The target is a type II toxin-antitoxin system RelE/ParE family toxin from Microbacteriaceae.

Target sequence: MKLDALKPGFGDDLDDLIAREGGGAASPHPLAVRVIGLLALVASGDLAGLPLEGRKSTADLSDCRKIYFDLDPRELRPRFRLVYRLLPNEDRATRVQAVAVGRRADLDAYARAARNLGRP

Starting minibinder: GYFERYADRLMELASDPALIRRFKAIARSKDFEELARRFKAENRDDPDLLRFFDVTVELRRAR

This is the structural model for those sequences.
Amino acid sequence: MKLDALKPGFGDDLDDLIAREGGGAASPHPLAVRVIGLLALVASGDLAGLPLEGRKSTADLSDCRKIYFDLDPRELRPRFRLVYRLLPNEDRATRVQAVAVGRRADLDAYARAARNLGRP
Amino acid sequence: GYFERYADRLMELASDPALIRRFKAIARSKDFEELARRFKAENRDDPDLLRFFDVTVELRRAR
Repeated sequence: MKLDALKPGFGDDLDDLIAREGGGAASPHPLAVRVIGLLALVASGDLAGLPLEGRKSTADLSDCRKIYFDLDPRELRPRFRLVYRLLPNEDRATRVQAVAVGRRADLDAYARAARNLGRP
Repeated sequence: GYFERYADRLMELASDPALIRRFKAIARSKDFEELARRFKAENRDDPDLLRFFDVTVELRRAR
């Protein structure tokens, strides 16, 4: 599958995350490289995220999946969450689209994903 | 942002099936350290590829 990033919003989410986390002058930033590596694993069929389920949510994100991650892939309590979806749908997927990224605390990933997708 | 600055190159690399097959083969090999050294030597002039290799192979070996 090919990789894609939802515009607008995903790039801003990643920039916000990098600014909050710091991590020096490395270019590209390790968090950005990690995100693309995770999307590549999804695109090759070697990783599948967990569904964002919510039967009574005001934003319908049932077409999205999440991956918890950190810079150390063996981390037991990862700090970050990546939200993606398969386009045009999971049955006929030709693209993996990055939707949102942020810290896993609270509902941040849901709020970012809903906003980026333009869903109430 | 960081994603936009290098995304085209890294997305192209991530979409190359031959490259991904090489990464899988290296990650699963009992000769991982030697094959990884050889891959990095062959591609020493492409730092984006080397960083993508390191992160992606690390992720594959953690599974």

Every structure and binding outcome here came from prediction, and none was measured.

## M11F and R60F

The first variant combined M11F and R60F, and it came out far ahead of the starting design in the prediction. The starting binder could not be placed reliably on the target. Now F11, on binder helix 1, lay against the target's L3, D4 and A5 strand, while F60, on helix 4, met target L41 and D46. The rings plausibly gave each helix a nonpolar anchor, though neither swap could be credited alone. This variant became the current lead.

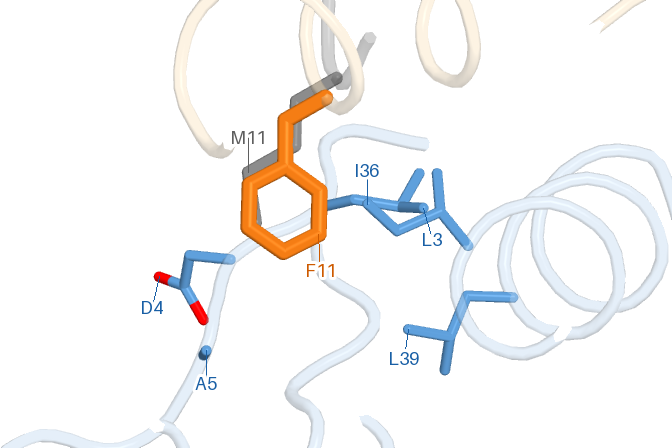
M11F beside target L3, D4, A5, I36 and L39, with the old side chain gray, the new one orange and target residues blue. Here and below, any dashes link polar atoms that lie close in one sampled model; some don't hold up in repeat predictions, and the text doesn't count them.

## R51F

R51F, on helix 4, was predicted to be harmful. The arginine had rested on P28 in a target loop, and the ring extended that contact to P30 and V33. Binder F52 and V55 gained contacts with target V33 and R34, but F52 left target A40. The added bulk may have shifted the helix out of a better position. The swap was dropped.

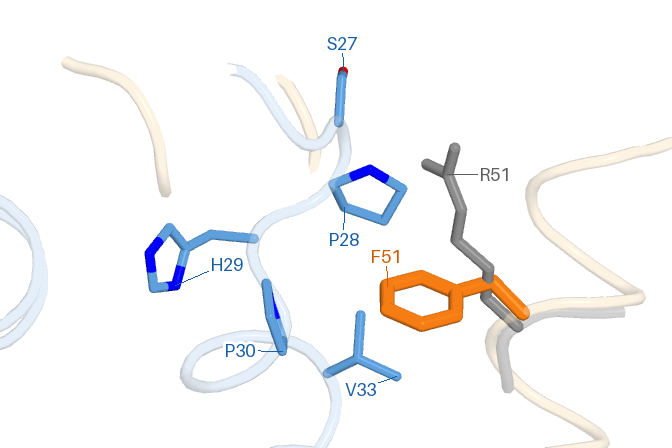
R51F with target S27, P28, H29, P30 and V33.

## F11L

F11L came out behind the current lead in the prediction. Phenylalanine had spanned target L3, D4 and A5, whereas leucine reached only L3. Binder F52 again lost target A40, and binder E4 came close to the like-charged target D15. Greasiness alone apparently could not replace a broad ring on this strand, so F11 stayed.

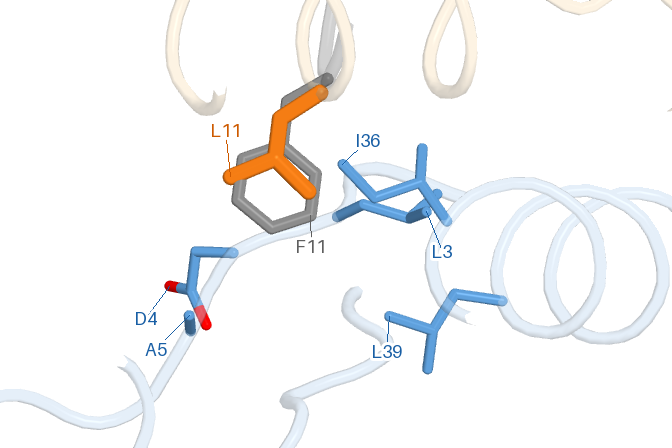
F11L with target L3, D4, A5, I36 and L39.

## R63Q

R63Q, at the binder's C-terminus, was predicted to be helpful. Both side chains only grazed target L41, D46 and L47, and binder L59 lost its contact with target R34, so the contacts did not explain the gain. The swap was carried forward into the current lead.

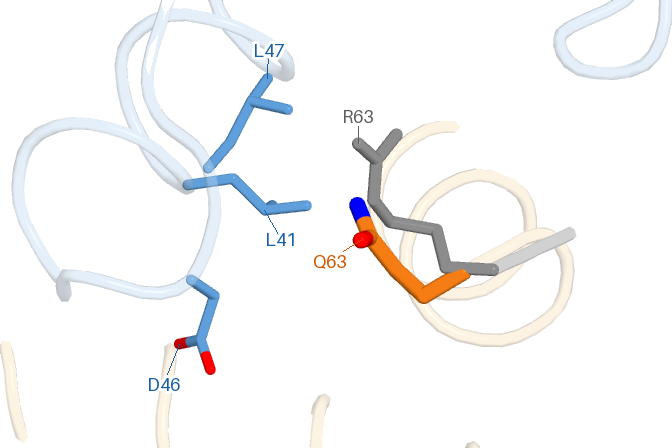
R63Q with target L41, D46 and L47.

## F52Y

F52Y, on helix 4, came out far behind in the prediction. Phenylalanine had covered I36 and A40 on a target helix, but tyrosine kept only A40, and binder A14 lost its own contact with that alanine. Binder L59 and A62 picked up target R34 and R74 without making up the loss. A hydroxyl is costly to bury without a hydrogen-bond partner, which probably made it a poor match for this nonpolar patch. F52 was retained.

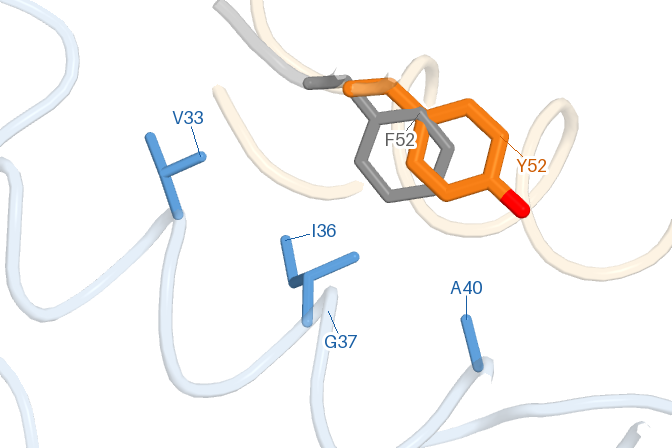
F52Y with target V33, I36, G37 and A40.

## S15A and E58I

Pairing S15A with E58I was predicted to be very harmful. In the current lead, binder S15 touched target K2 and hydrogen-bonded to the backbone of L3, while binder E58 formed a salt bridge with target R34 and rested on P73. Alanine and isoleucine could supply neither polar interaction, and the binder no longer had a dependable placement. Either swap might have been responsible, and both were discarded.

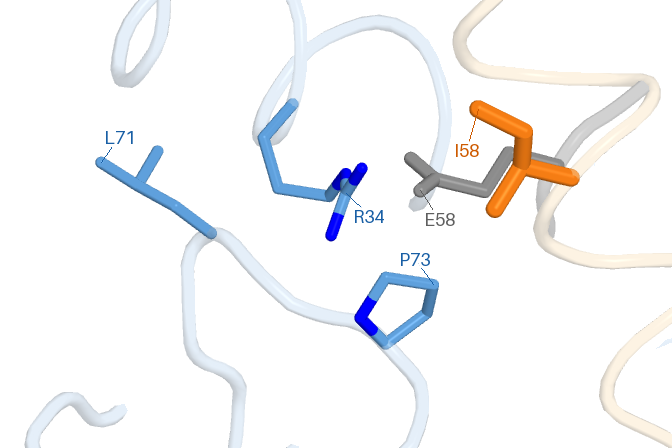
E58I with target R34, L71 and P73.

## K24H and E58K

K24H together with E58K also fell far behind in the prediction, leaving the binding mode uncertain. K24, on binder helix 2, had formed a salt bridge with target D46, which the shorter, mostly neutral histidine would struggle to maintain. Lysine at 58 put a positive charge where glutamate had paired with target R34. Losing either charge pair could have mattered, and the current lead was unchanged.

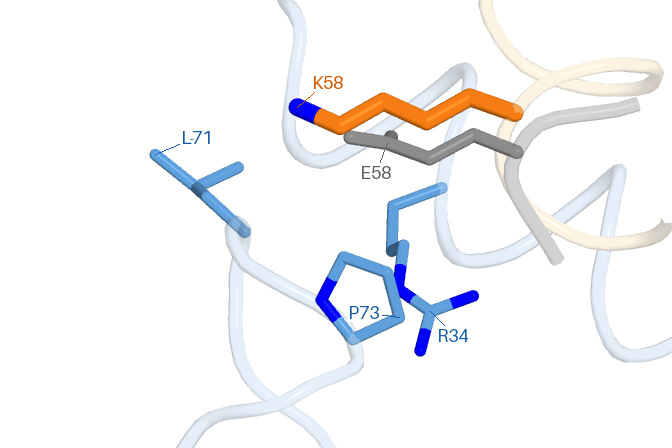
E58K with target R34, L71 and P73.

## R51A

R51A was predicted to be harmless, with no real gain. The arginine's hydrogen bond to the backbone of target S27 disappeared, but alanine still touched P28 and added V33. Binder Y2 gained target A32 as binder L10 lost P28. The hydrogen bond seemed dispensable in this setting, though the swap was not adopted.

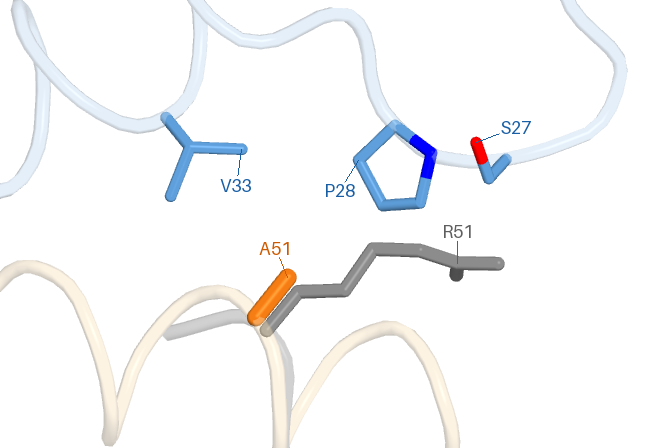
R51A with target S27, P28 and V33.

## S15M and E58Y

The variant carrying S15M and E58Y came out far behind in the prediction, with no trustworthy docking arrangement. Methionine lacked the hydroxyl that had bonded to the backbone of target L3, and tyrosine lacked the charge that had paired with target R34. Small and bulky replacements for S15 had now both fared badly, but each time alongside the loss of E58, so the serine's own importance stayed unresolved. Neither swap was kept.

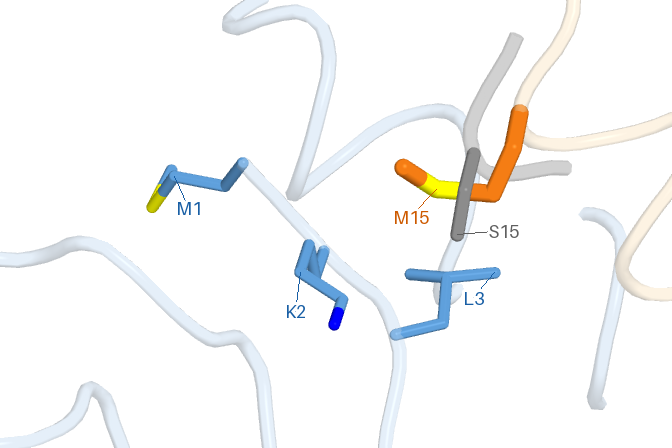
S15M with target M1, K2 and L3.

## E58D

E58D finished level with the current lead in the prediction. Aspartate preserved the salt bridge to target R34 and the contact with P73, and it added a bridge to R74, which binder A62 also touched. Read alongside the paired swaps, this suggested that negative charge mattered more than side-chain length beside these arginines. The extra bridge brought no evident benefit, and E58 remained.

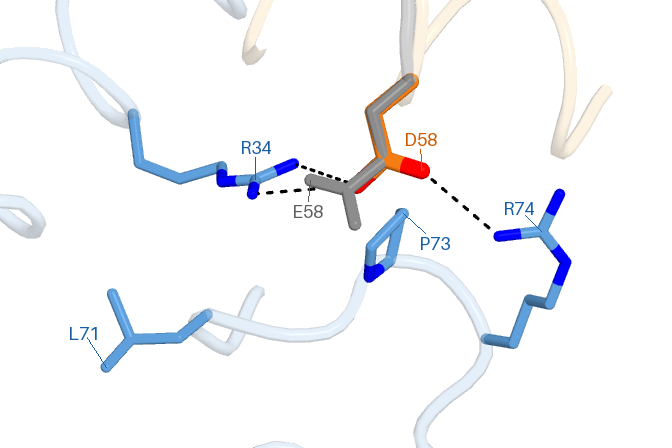
E58D with target R34, L71, P73 and R74.

## L10I

L10I, on helix 1, was predicted to be very harmful. Leucine had reached target P28 and I36, while isoleucine held only I36, and binder helix 4 made new contacts with target V33, R34 and R74. Losing P28 was unlikely to be the whole story, since R51A had broken that same contact harmlessly. Isoleucine branches close to the backbone and may have fitted poorly in this helix. The leucine stayed.

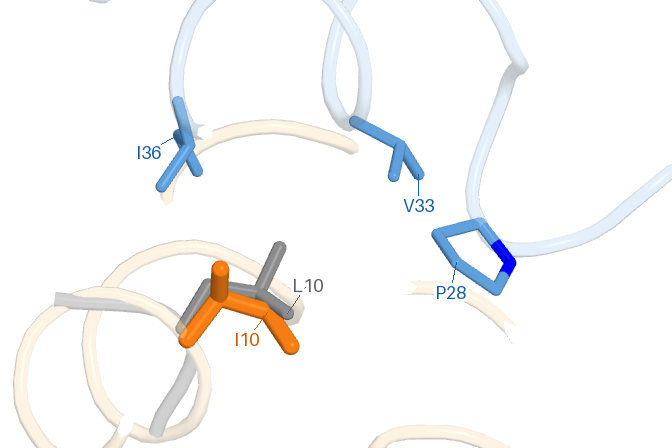
L10I with target P28, V33 and I36.

## L10S

L10S came out behind in the prediction, though by less than L10I. Serine likewise kept target I36 and lost P28. Binder Y6, I20 and L59 found new contacts, but L59 left target L41, and binder F3 lost its backbone hydrogen bond to target D15. That a small polar residue cost less than leucine's own isomer suggested that shape counted here as well as hydrophobicity. This swap was also set aside.

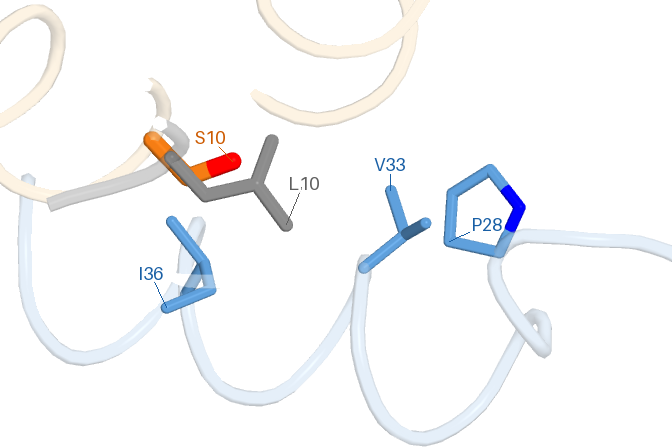
L10S with target P28, V33 and I36.

## Y6A and R51A

Y6A combined with R51A was predicted to be harmless. Y6, on helix 1, had hydrogen-bonded to target S27 and lain against S27 and P28, whereas alanine made no lasting contact. A51 again touched target P28 and V33. Binder F3, L10 and S15 also lost interactions with target L14, P28 and L3, respectively. Both hydrogen bonds to target S27 had gone at no apparent cost, which suggested that this loop contributed little. The current lead was kept.

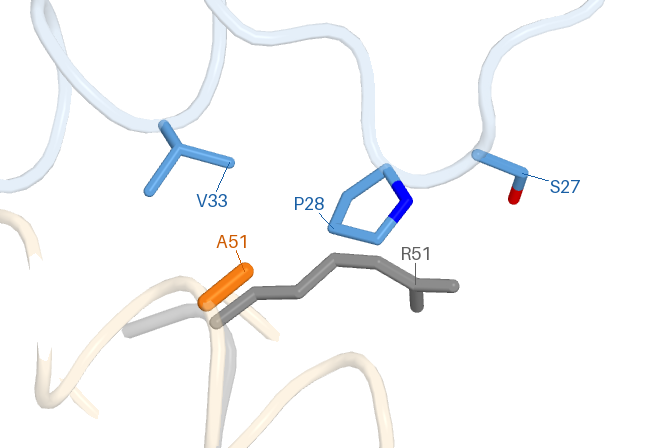
R51A with target S27, P28 and V33, in the variant also carrying Y6A.

## F3Y and L59Y

F3Y with L59Y landed far behind in the prediction. F3, on helix 1, had nestled among target F10, G11, L14 and I36. Tyrosine kept F10, G11 and the backbone hydrogen bond to D15, but lost L14 and I36. On helix 4, L59 had covered target G37, L38 and L41, and its replacement lost G37. Binder F52 also left target I36, and binder S15 lost its hydrogen bond, although L10, F11 and I20 gained contacts. The larger, more polar side chains may have disturbed a close fit, but their effects could not be separated. Both were dropped.

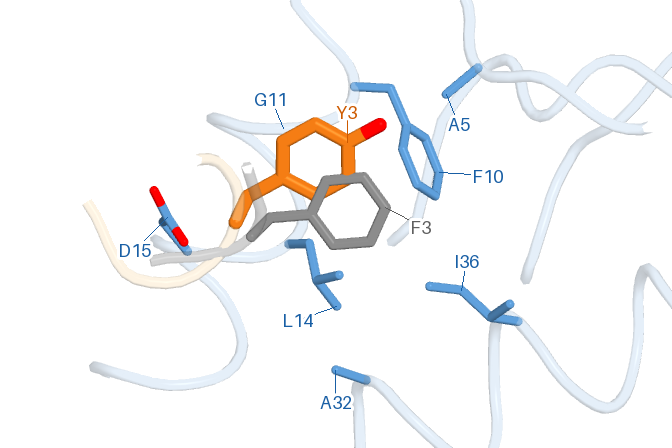
F3Y with target A5, F10, G11, L14, D15, A32 and I36.

## R5E

R5E, on helix 1, came out ahead in the prediction. Neither arginine nor glutamate made persistent contact with the target, so any explanation was indirect. An acidic residue near a helix's N-terminus can stabilize it, and the reversal also made the binder more negative overall. The swap joined the current lead.

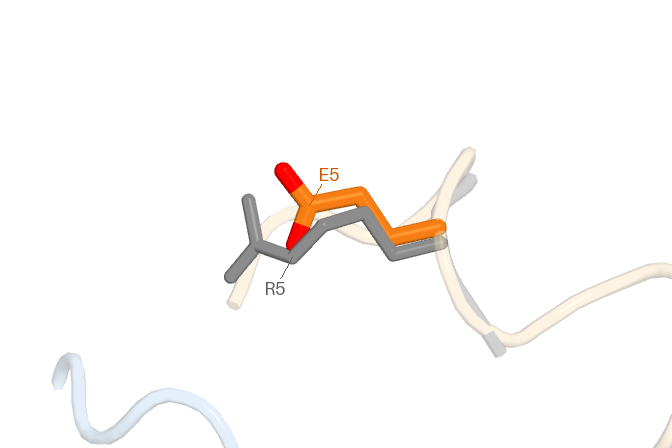
R5E, with no target residue near enough to be drawn.

## R51A with E5 in place

Applied to the current lead, which now carried E5, R51A was predicted to be harmful. Here the arginine only brushed target S27, P28 and V33, and alanine settled against V33. Binder Y2 and L10 gained target I18 and V33, but binder Y6 lost target A32, and Q63 lost a hydrogen bond to the backbone of target D46. Those remote losses hinted at a shift of the whole binder, so the earlier tolerance of alanine seemed to depend on context. R51 stayed.

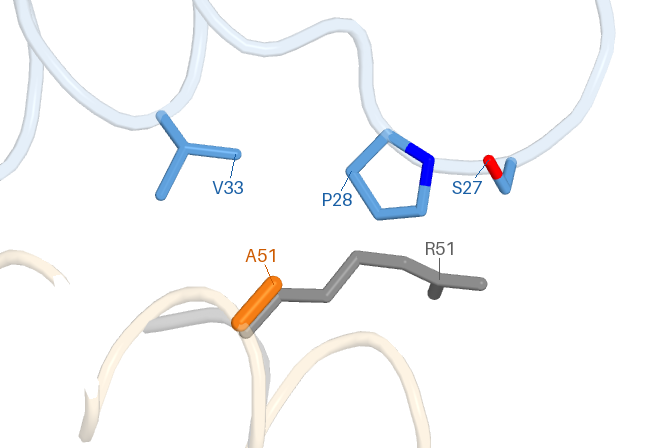
R51A with target S27, P28 and V33, in the binder carrying E5.

## What this target wants

The best design carried R5E, M11F, R60F and R63Q. It came out far ahead of the start in the prediction, with a confidently modelled interface.

Final minibinder: GYFEEYADRLFELASDPALIRRFKAIARSKDFEELARRFKAENRDDPDLLRFFDVTVELFRAQ

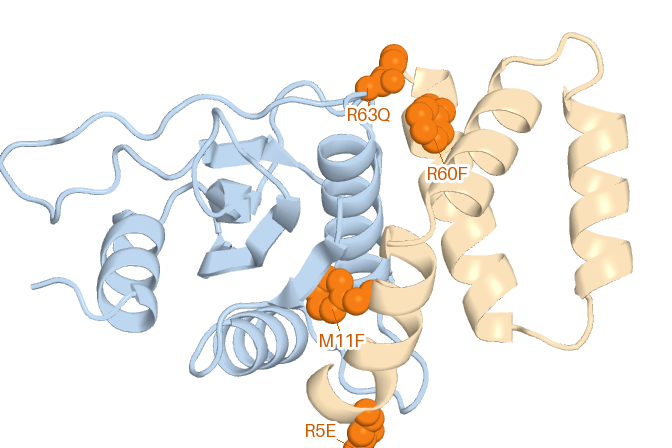
The final complex, with the target pale blue, the binder pale orange and the side chains that differ from the start as orange spheres.

The predictions favored a nonpolar face built from binder helices 1 and 4. Phenylalanine suited position 11, against the target's L3 to A5 strand, I36 and L39, and position 52, over target I36 and A40. Leucine was preferred at 10, between target P28 and I36. Binder F3 by target F10 and L14, L59 across target G37, and F60 on target L41 completed that face, though none was tested alone.

Around it, the predictions favored an acid at binder position 58, either glutamate or aspartate, facing target R34. Binder K24 paired with target D46, and binder S15 bonded to the target's L3 backbone, but both were changed only together with E58. Glutamate at 5 and glutamine at 63 were preferred to arginine for reasons that remained unclear.

The predictions argued against tyrosine at 52, leucine at 11, isoleucine or serine at 10, and phenylalanine at 51, where arginine was the safest choice. The paired tyrosines at 3 and 59 fared badly too, as did every variant lacking the acid at 58. Added contacts did not reliably improve predicted binding, and preserving the close fit of the nonpolar face appeared to matter more.